# A helical minibinder against an HTH hxlR-type domain-containing protein

The starting design is an 83-residue minibinder with three helices, modelled against an HTH hxlR-type domain-containing protein. Its third helix lies across helices and strands of the target, while the first two meet a proline-rich loop.

Target sequence: MVTKQLLNGLPEDADLRRADSLAREIFSDVANKWALLIIEALGERTLRFSEVRGEVEGISHKMLTQNLRMLERNGLVDRTVHPTVPPKVEYTLTEPGRALRATVDAICDWTQRHLGHIEGARERFDA

Starting design: SKFIELRKSFLEALSKVKNAKEAVEVYKKHLKILKELEEEFIKEAKKNGENLKEVKESLQDFEAVFESDFFVVYKKLKSQENQ

Co-folded model of the target and the binder:
Amino acid sequence: MVTKQLLNGLPEDADLRRADSLAREIFSDVANKWALLIIEALGERTLRFSEVRGEVEGISHKMLTQNLRMLERNGLVDRTVHPTVPPKVEYTLTEPGRALRATVDAICDWTQRHLGHIEGARERFDA
Amino acid sequence: SKFIELRKSFLEALSKVKNAKEAVEVYKKHLKILKELEEEFIKEAKKNGENLKEVKESLQDFEAVFESDFFVVYKKLKSQENQ
Repeated sequence: MVTKQLLNGLPEDADLRRADSLAREIFSDVANKWALLIIEALGERTLRFSEVRGEVEGISHKMLTQNLRMLERNGLVDRTVHPTVPPKVEYTLTEPGRALRATVDAICDWTQRHLGHIEGARERFDA
Repeated sequence: SKFIELRKSFLEALSKVKNAKEAVEVYKKHLKILKELEEEFIKEAKKNGENLKEVKESLQDFEAVFESDFFVVYKKLKSQENQ
């Protein structure tokens, strides 16, 4: 506690505040059905746009484009444009992207373990 | 290739736009050229007996790159205009 208070005005505390602010922004961006499904579809693989779309059932071209760009902007997905004819475009999760996938998997695990309780609470609230 | 050269021209033009309206104009111009290249390439692929499904998917993949490049610039400019 005392050490934490002494660090509040130091450069390390400024970095922690930037990371915390960025984390909230990233979670806001990726807390949607499509982003999470794209992360799971990529996994450890390198896929083309059309292959990702095939893996994420029901996603439109527009939604996939927007989400892949957002994931790329956040450093979670790498896009590679190979100079073939026509150019070959591939996507893969970055190391931070794979770490985020593990976090998402843990949340899904948590939800499954507590499914009955959570569903019950939501039903009582909505009643 | 003509596709890679078109993208280079597109990115250069996008780097010079001053507002969202100009970004849209650059996008529309380059997208029209891209569509013409795609049609030409599909005709050649059909003539050569290539797998048209694979060709069309590759072209759609590349088109998504153009759309992505545009949206990055467009959203940045719209954000500045709304200040």

Binder F3, I4, F41, L59 and F62 gather around V85, P86 and P87 of that target loop. Binder E57 and D61 form salt bridges with target R48, and binder E67 hydrogen-bonds to target H61 and T65. Target R79 pairs with binder D69 and also lies near binder R7.

The structures and binding effects described here may be plausible, but all are computed and none is measured. Each trial alters the working design, the best one so far.

Trial 1. F62I+E67L+S68W, all in helix 3, is predicted to be damaging and is dropped. In the starting design, F62 rests on target P87, E67 hydrogen-bonds to target H61 and T65, and S68 only grazes the target. The variant cannot be placed reliably, so the lost ring, the lost polar group and the added bulk are all possible causes.

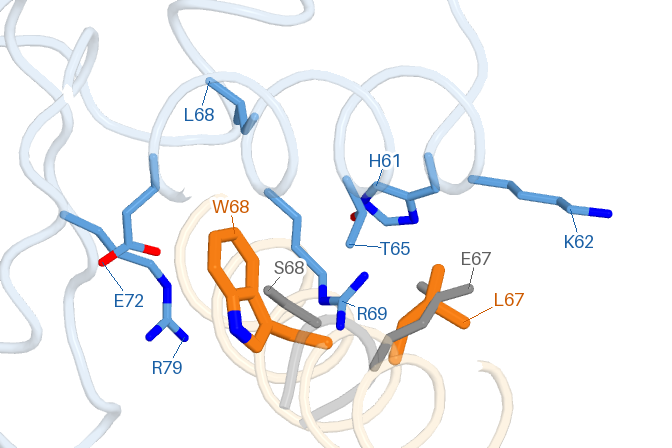
S68W and E67L near target H61, T65, R69 and R79, with old side chains in gray, new ones in orange and target residues in blue. Throughout, dashed lines are the polar contacts of just the one model drawn; the text follows the consensus of the predictions, so the two can differ.

Trial 2. F41M+E57Q comes out behind in the prediction. F41, in helix 2, covers target V85 and P86, while E57, in helix 3, pairs with target R48. Methionine replaces a rigid ring with a flexible chain, and glutamine removes a charge. With no dependable model of the complex, neither can be singled out.

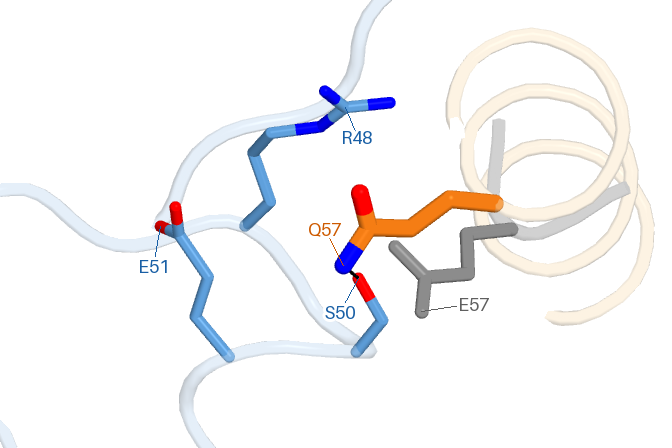
E57Q beside target R48, S50 and E51.

Trial 3. With V65Y+F71T, the design is less likely to bind, by the model. V65 sits against the target's strand residues R79 and V89, whereas F71 only brushes target Q66. Tyrosine may be too large for the space valine fills, although the variant's placement is too uncertain to show this.

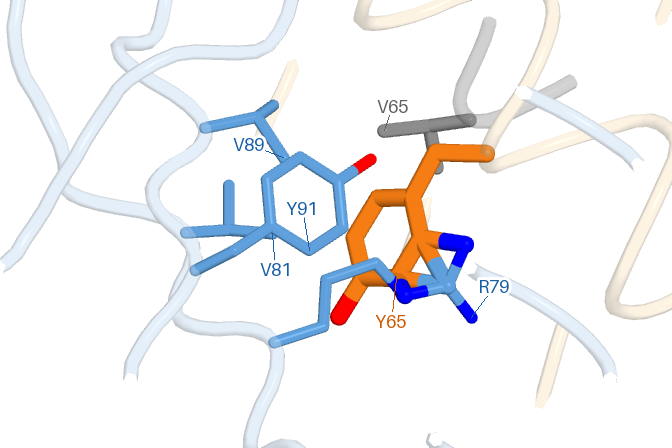
V65Y among target R79, V81, V89 and Y91.

Trial 4. E57Q+S68D is inferior by the score, so the starting design stays. It neutralizes one partner of target R48 and puts a carboxylate where S68 skims target T65, R69 and R79. An acid near two arginines looks reasonable, but no convincing bound arrangement emerges, and the contacts leave the result unexplained.

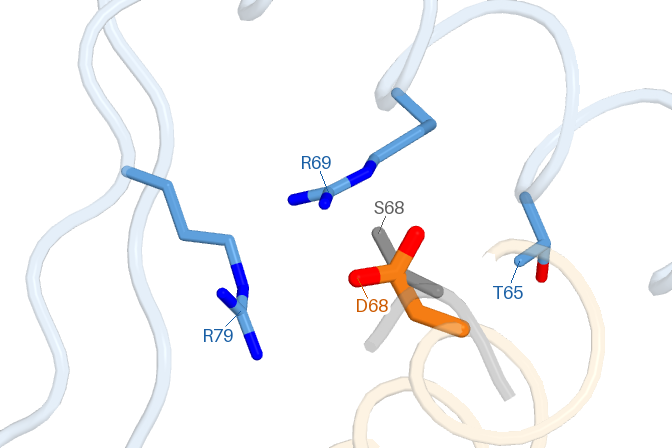
S68D facing target T65, R69 and R79.

Trial 5. S1N+F41L comes out far ahead in the prediction and becomes the working design. Where S1 hardly reaches the target loop, N1 hydrogen-bonds to the backbone of target P83 and T84 and leans on V85. L41 keeps phenylalanine's contacts with target V85 and P86, and binder S58 now meets P86 too. An amide suits exposed loop backbone, so the new hydrogen bonds plausibly contribute, though neither substitution is tested alone.

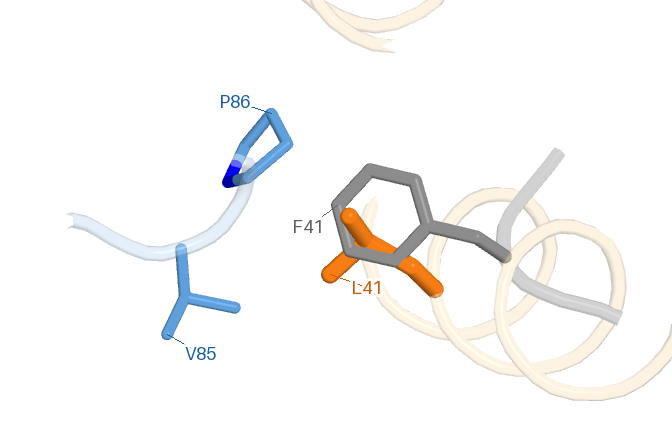
F41L against target V85 and P86.

Trial 6. F3Y+L59F+S68N is predicted to be severely damaging. In the working design, F3 lies on target V85 and P87, L59 lies on target P86, and S68 is just within reach of target R69 and R79. All three side chains grow, and the variant finds no clear placement. Crowding, or a hydroxyl pressed against the nonpolar loop, could be responsible.

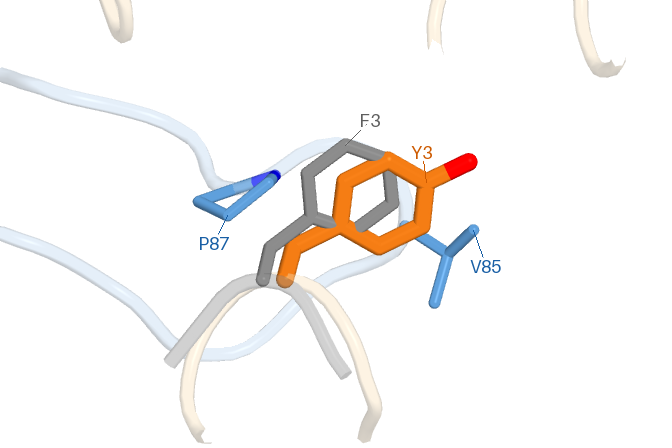
F3Y next to target V85 and P87.

Trial 7. R7L+S68A is superior by the score, and both substitutions are carried forward. R7, in helix 1, holds a positive charge near target R79; leucine removes it and only grazes target V81. A68 settles against target R69, which also gains a salt bridge with binder D69. Less repulsion and a closer fit probably outweigh the lost packing of binder D61 on target V89 and binder V65 on target V81.

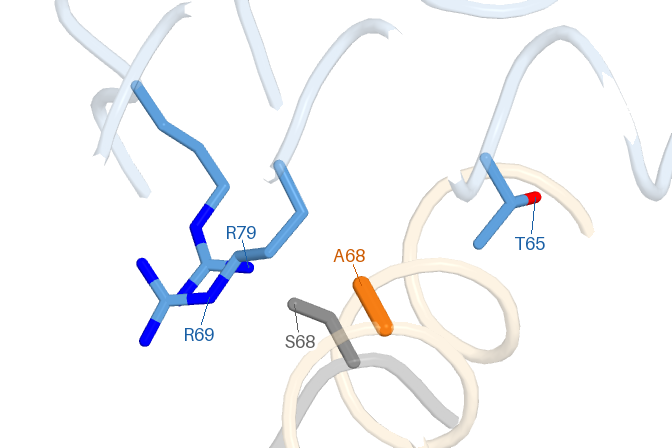
S68A with target T65, R69 and R79.

Trial 8. E57P+F62Y makes the design less likely to bind, by the model. E57 by now has only marginal contact with target R48 and S50, and P57 has no lasting contact. Y62 keeps phenylalanine's hold on target V81 and P87 but loses V89. Proline may disturb helix 3, and the added hydroxyl may suit this nonpolar patch poorly.

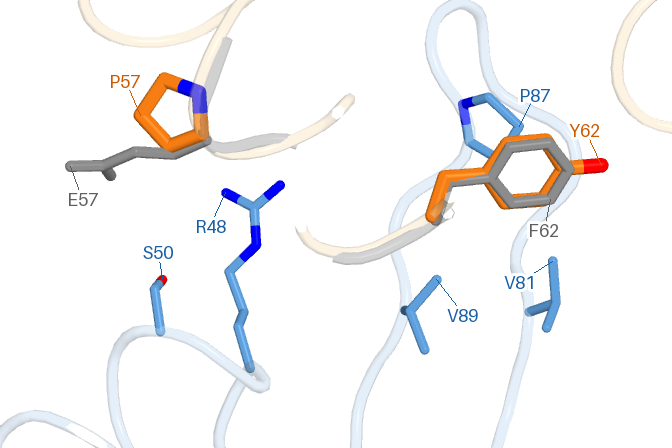
F62Y and E57P with target R48, S50, V81, P87 and V89.

Trial 9. N1W+D61S comes out far behind in the prediction. Tryptophan removes the amide beside the backbone of target P83 and T84. Serine shortens and neutralizes D61, which pairs with target R48, rests on F49 and hydrogen-bonds to the S50 backbone. The variant has no reliable placement, perhaps because two polar anchors go at once.

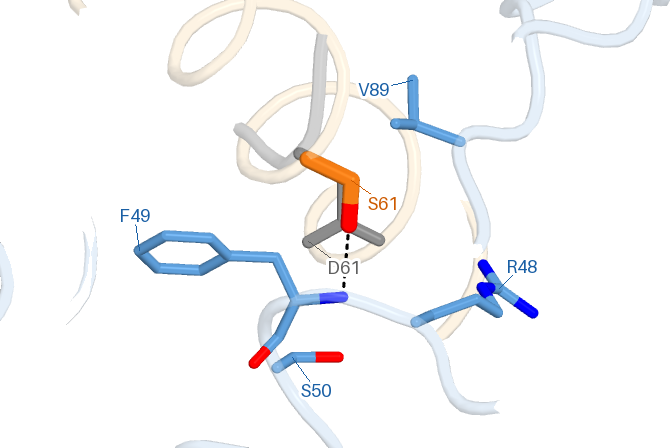
D61S beside target R48, F49, S50 and V89.

Trial 10. I4V+L41I+E67Q is inferior by the score. The shorter V4 keeps target P83 but loses P87, and I41, branched closer to the backbone than leucine, hardly reaches target V85 and P86. Q67 gives up glutamate's hydrogen bond to target H61 and its close contact with T65. Each conservative substitution thins the interface, and the cost may be shared.

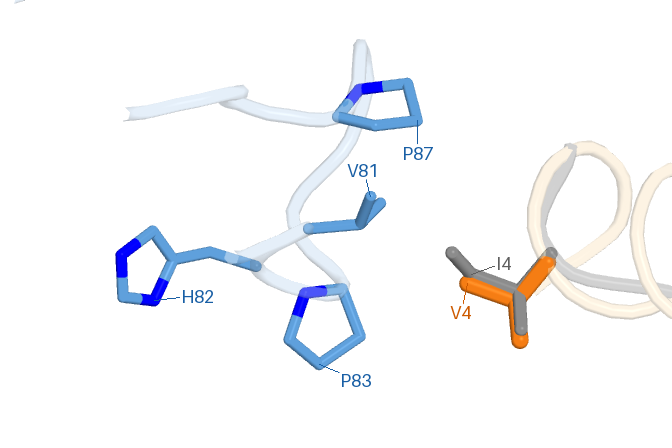
I4V near target V81, H82, P83 and P87.

Trial 11. E57Q+F70H+F71W is predicted to be advantageous and joins the working design. Q57 hydrogen-bonds to target S50 and lies against it, where glutamate makes only glancing contact. The larger ring of W71 rests on target Q66, which phenylalanine scarcely reaches. Position 70 has no persistent target contact before or after, so the gain more plausibly comes from the other two. E57Q also appears in trials 2 and 4, a reminder that a losing combination does not rule out each member.

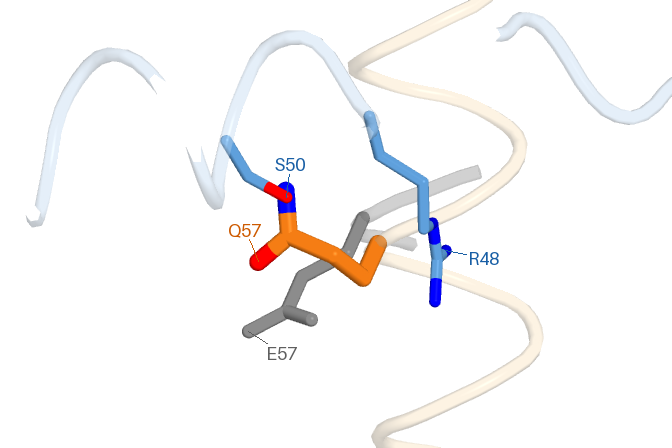
E57Q alongside target R48 and S50.

Trial 12. With L41E+A68G, the design is much less likely to bind, by the model. Glutamate puts a charge where leucine covers the nonpolar target V85 and P86. Glycine removes the methyl group that meets target R69 and tends to loosen helices. Either could explain why the variant cannot be placed with confidence.

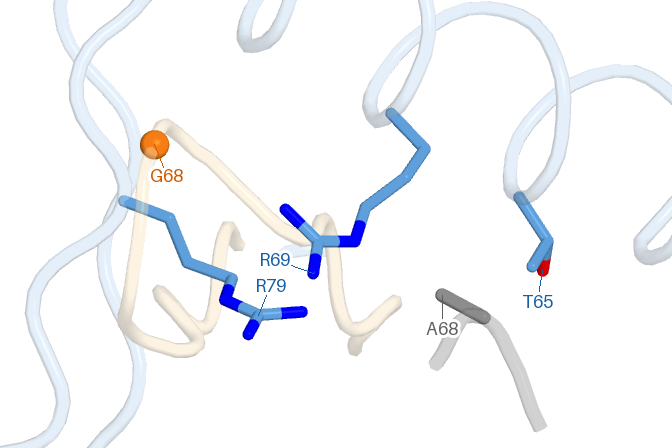
A68G, laid onto the earlier design's pose, near target T65, R69 and R79.

Trial 13. V55D+Q57S+A68I comes out behind in the prediction. D55 makes firmer contact with target P86, S57 trades target S50 for a hydrogen bond to R48, and I68 reaches target T65 as well as R69. Elsewhere, binder L41 loses target V85, binder S58 loses its hydrogen bond to target R48, and binder D69 loses its salt bridge with target R69. The bulkier isoleucine may shift helix 3, buying local contacts at the expense of others.

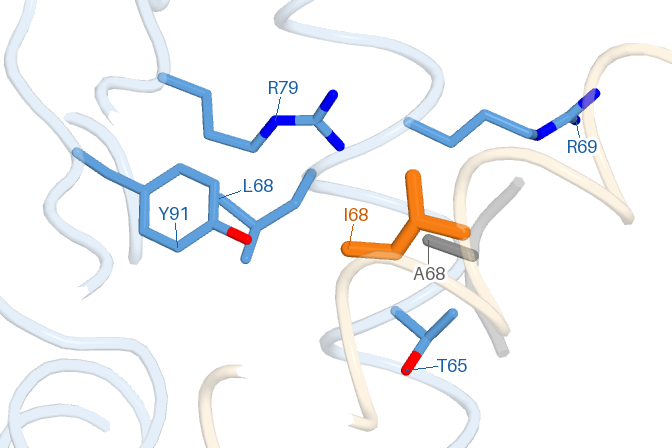
A68I among target T65, L68, R69, R79 and Y91.

Trial 14. D61Q+E67L is far inferior by the score. Q61 still hydrogen-bonds to target R48 and S50 and rests on F49, but cannot form aspartate's salt bridge. L67 stays against target T65 without the hydrogen bond to H61. Binder E54 also loses a salt bridge with target R48, and binder Q57 no longer packs against target S50. The two carboxylates appear to supply something that neutral contact does not, though their shares are unknown.

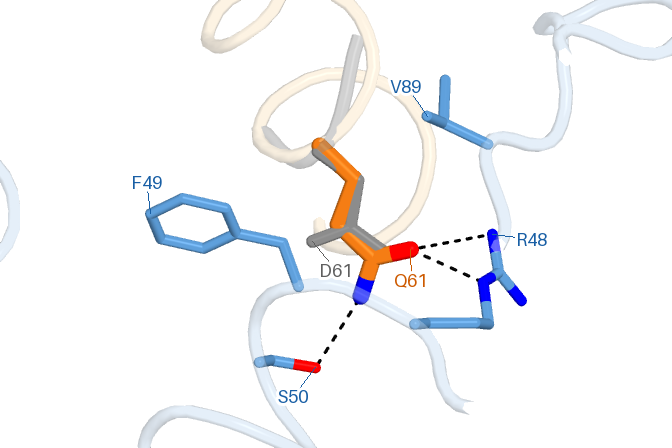
D61Q with target R48, F49, S50 and V89.

Trial 15. L41F+A64E+D69E is predicted to be tolerated, with no clear gain, and is not kept. F41 covers target V85 and P86 as leucine does, and E69 preserves the salt bridges with target R69 and R79. E64 keeps alanine's contact with target F49, reaches H61 and hydrogen-bonds to T65 and Y91. Those additions may be offset by the lost packing of binder D61 on target F49 and binder E67 on target T65.

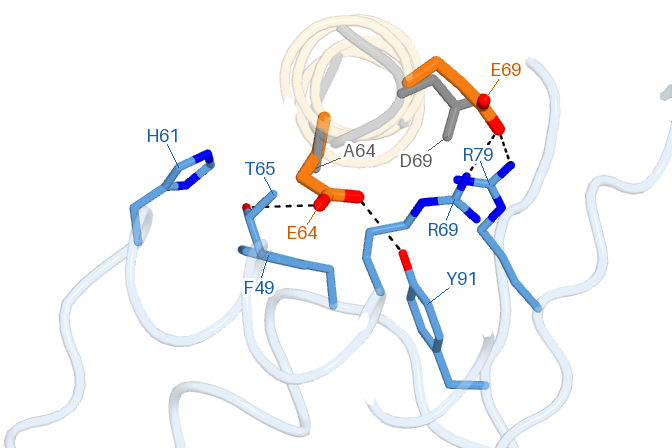
A64E and D69E with target F49, H61, T65, R69, R79 and Y91.

Trial 16. S79K+Q80A comes out about level in the prediction, leaving the working design as it is. Both positions lie near the end of helix 3, and neither engages the target steadily before or after, which probably explains the lack of effect.

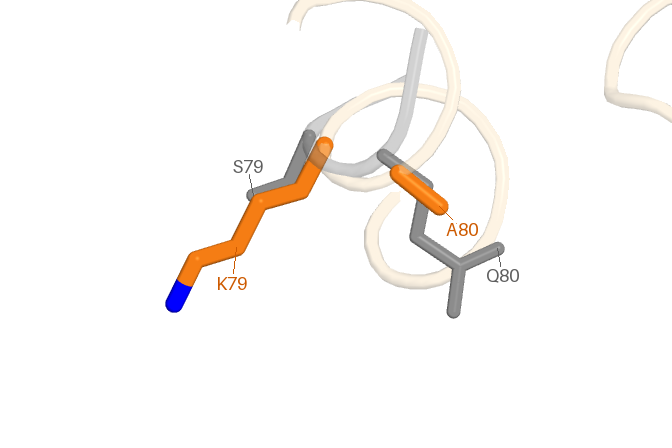
S79K and Q80A, with no target residue close enough to be drawn.

Trial 17. L41V+F62V is predicted to be damaging. V41 only skims target V85 and P86, and V62 keeps target P87 but loses V81. Binder F3 picks up target P86, while binder I4 loses target P87. The valines are nonpolar but seem too short to fill the space around the loop.

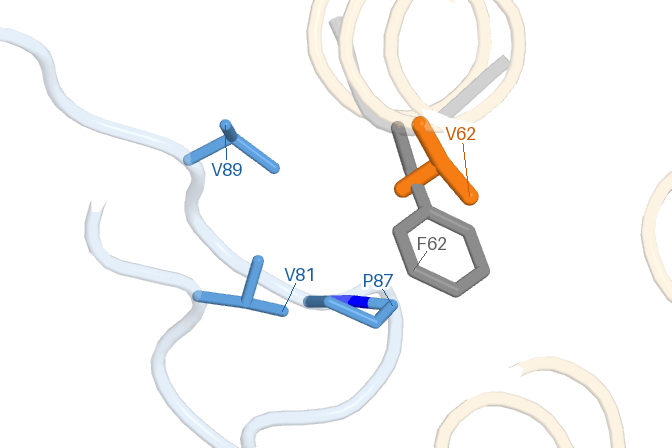
F62V near target V81, P87 and V89.

Trial 18. I4K+F62N+E67Q leaves the design far less likely to bind, by the model. I4 and F62 share target P87 and reach P83 and V81 respectively, while E67 hydrogen-bonds to target H61. No trustworthy arrangement is found for the variant. Burying charged and polar groups against proline and valine is probably costly, and losing the acid at position 67 may add to that.

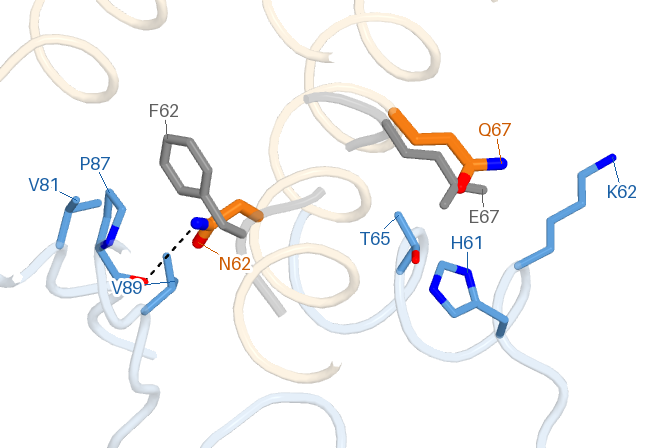
F62N and E67Q with target H61, T65, V81, P87 and V89.

Trial 19. L41F+V72E is neither clearly superior nor inferior by the score, and is not adopted. F41 again covers target V85 and P86, and binder F3 gains P86. E72 keeps valine's contact with target R69 and adds a salt bridge with R73, without evident net benefit. Together with trial 15, this suggests that leucine and phenylalanine serve similarly at position 41, and indirectly that S1N matters more in trial 5.

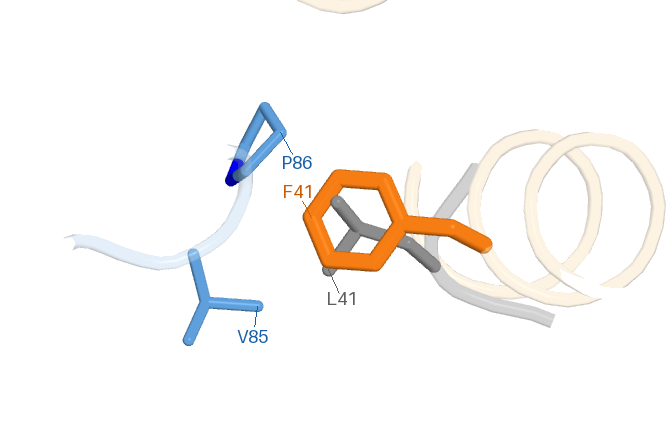
L41F against target V85 and P86.

The best design overall is the working design from trial 11, carrying S1N+R7L+F41L+E57Q+S68A+F70H+F71W. It comes out far ahead of the start in the prediction, and its interface is modelled with confidence.

Final design: NKFIELLKSFLEALSKVKNAKEAVEVYKKHLKILKELEEELIKEAKKNGENLKEVKQSLQDFEAVFEADHWVVYKKLKSQENQ

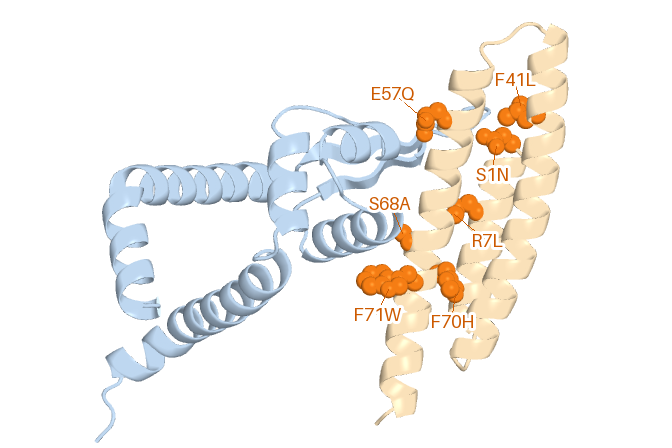
The whole final complex, with the target in pale blue, the binder in pale orange and the side chains that differ from the start as orange spheres.

Against this target, the predictions favor a fitted nonpolar surface around the proline-rich loop and acidic partners for the arginines. Because substitutions are always tried together, each positional preference is an inference. At the loop, the favored binder has F3, I4, L59 and F62, leucine or phenylalanine at 41, and N1 to hydrogen-bond with the target backbone.

Along helix 3, the predictions favor binder D61 for target R48 and S50, binder E67 for target H61, and either acid at binder position 69 for target R69 and R79. Compact V65 and A68 fit between these anchors, while binder Q57 and W71 add contacts with target S50 and Q66.

They disfavor shorter or polar side chains at binder positions 4, 41 and 62, neutral replacements at 61 and 67, glycine or bulk at 68, and probably a positive charge near target R79. Extra polar contacts from binder positions 64 and 72 bring no clear predicted gain.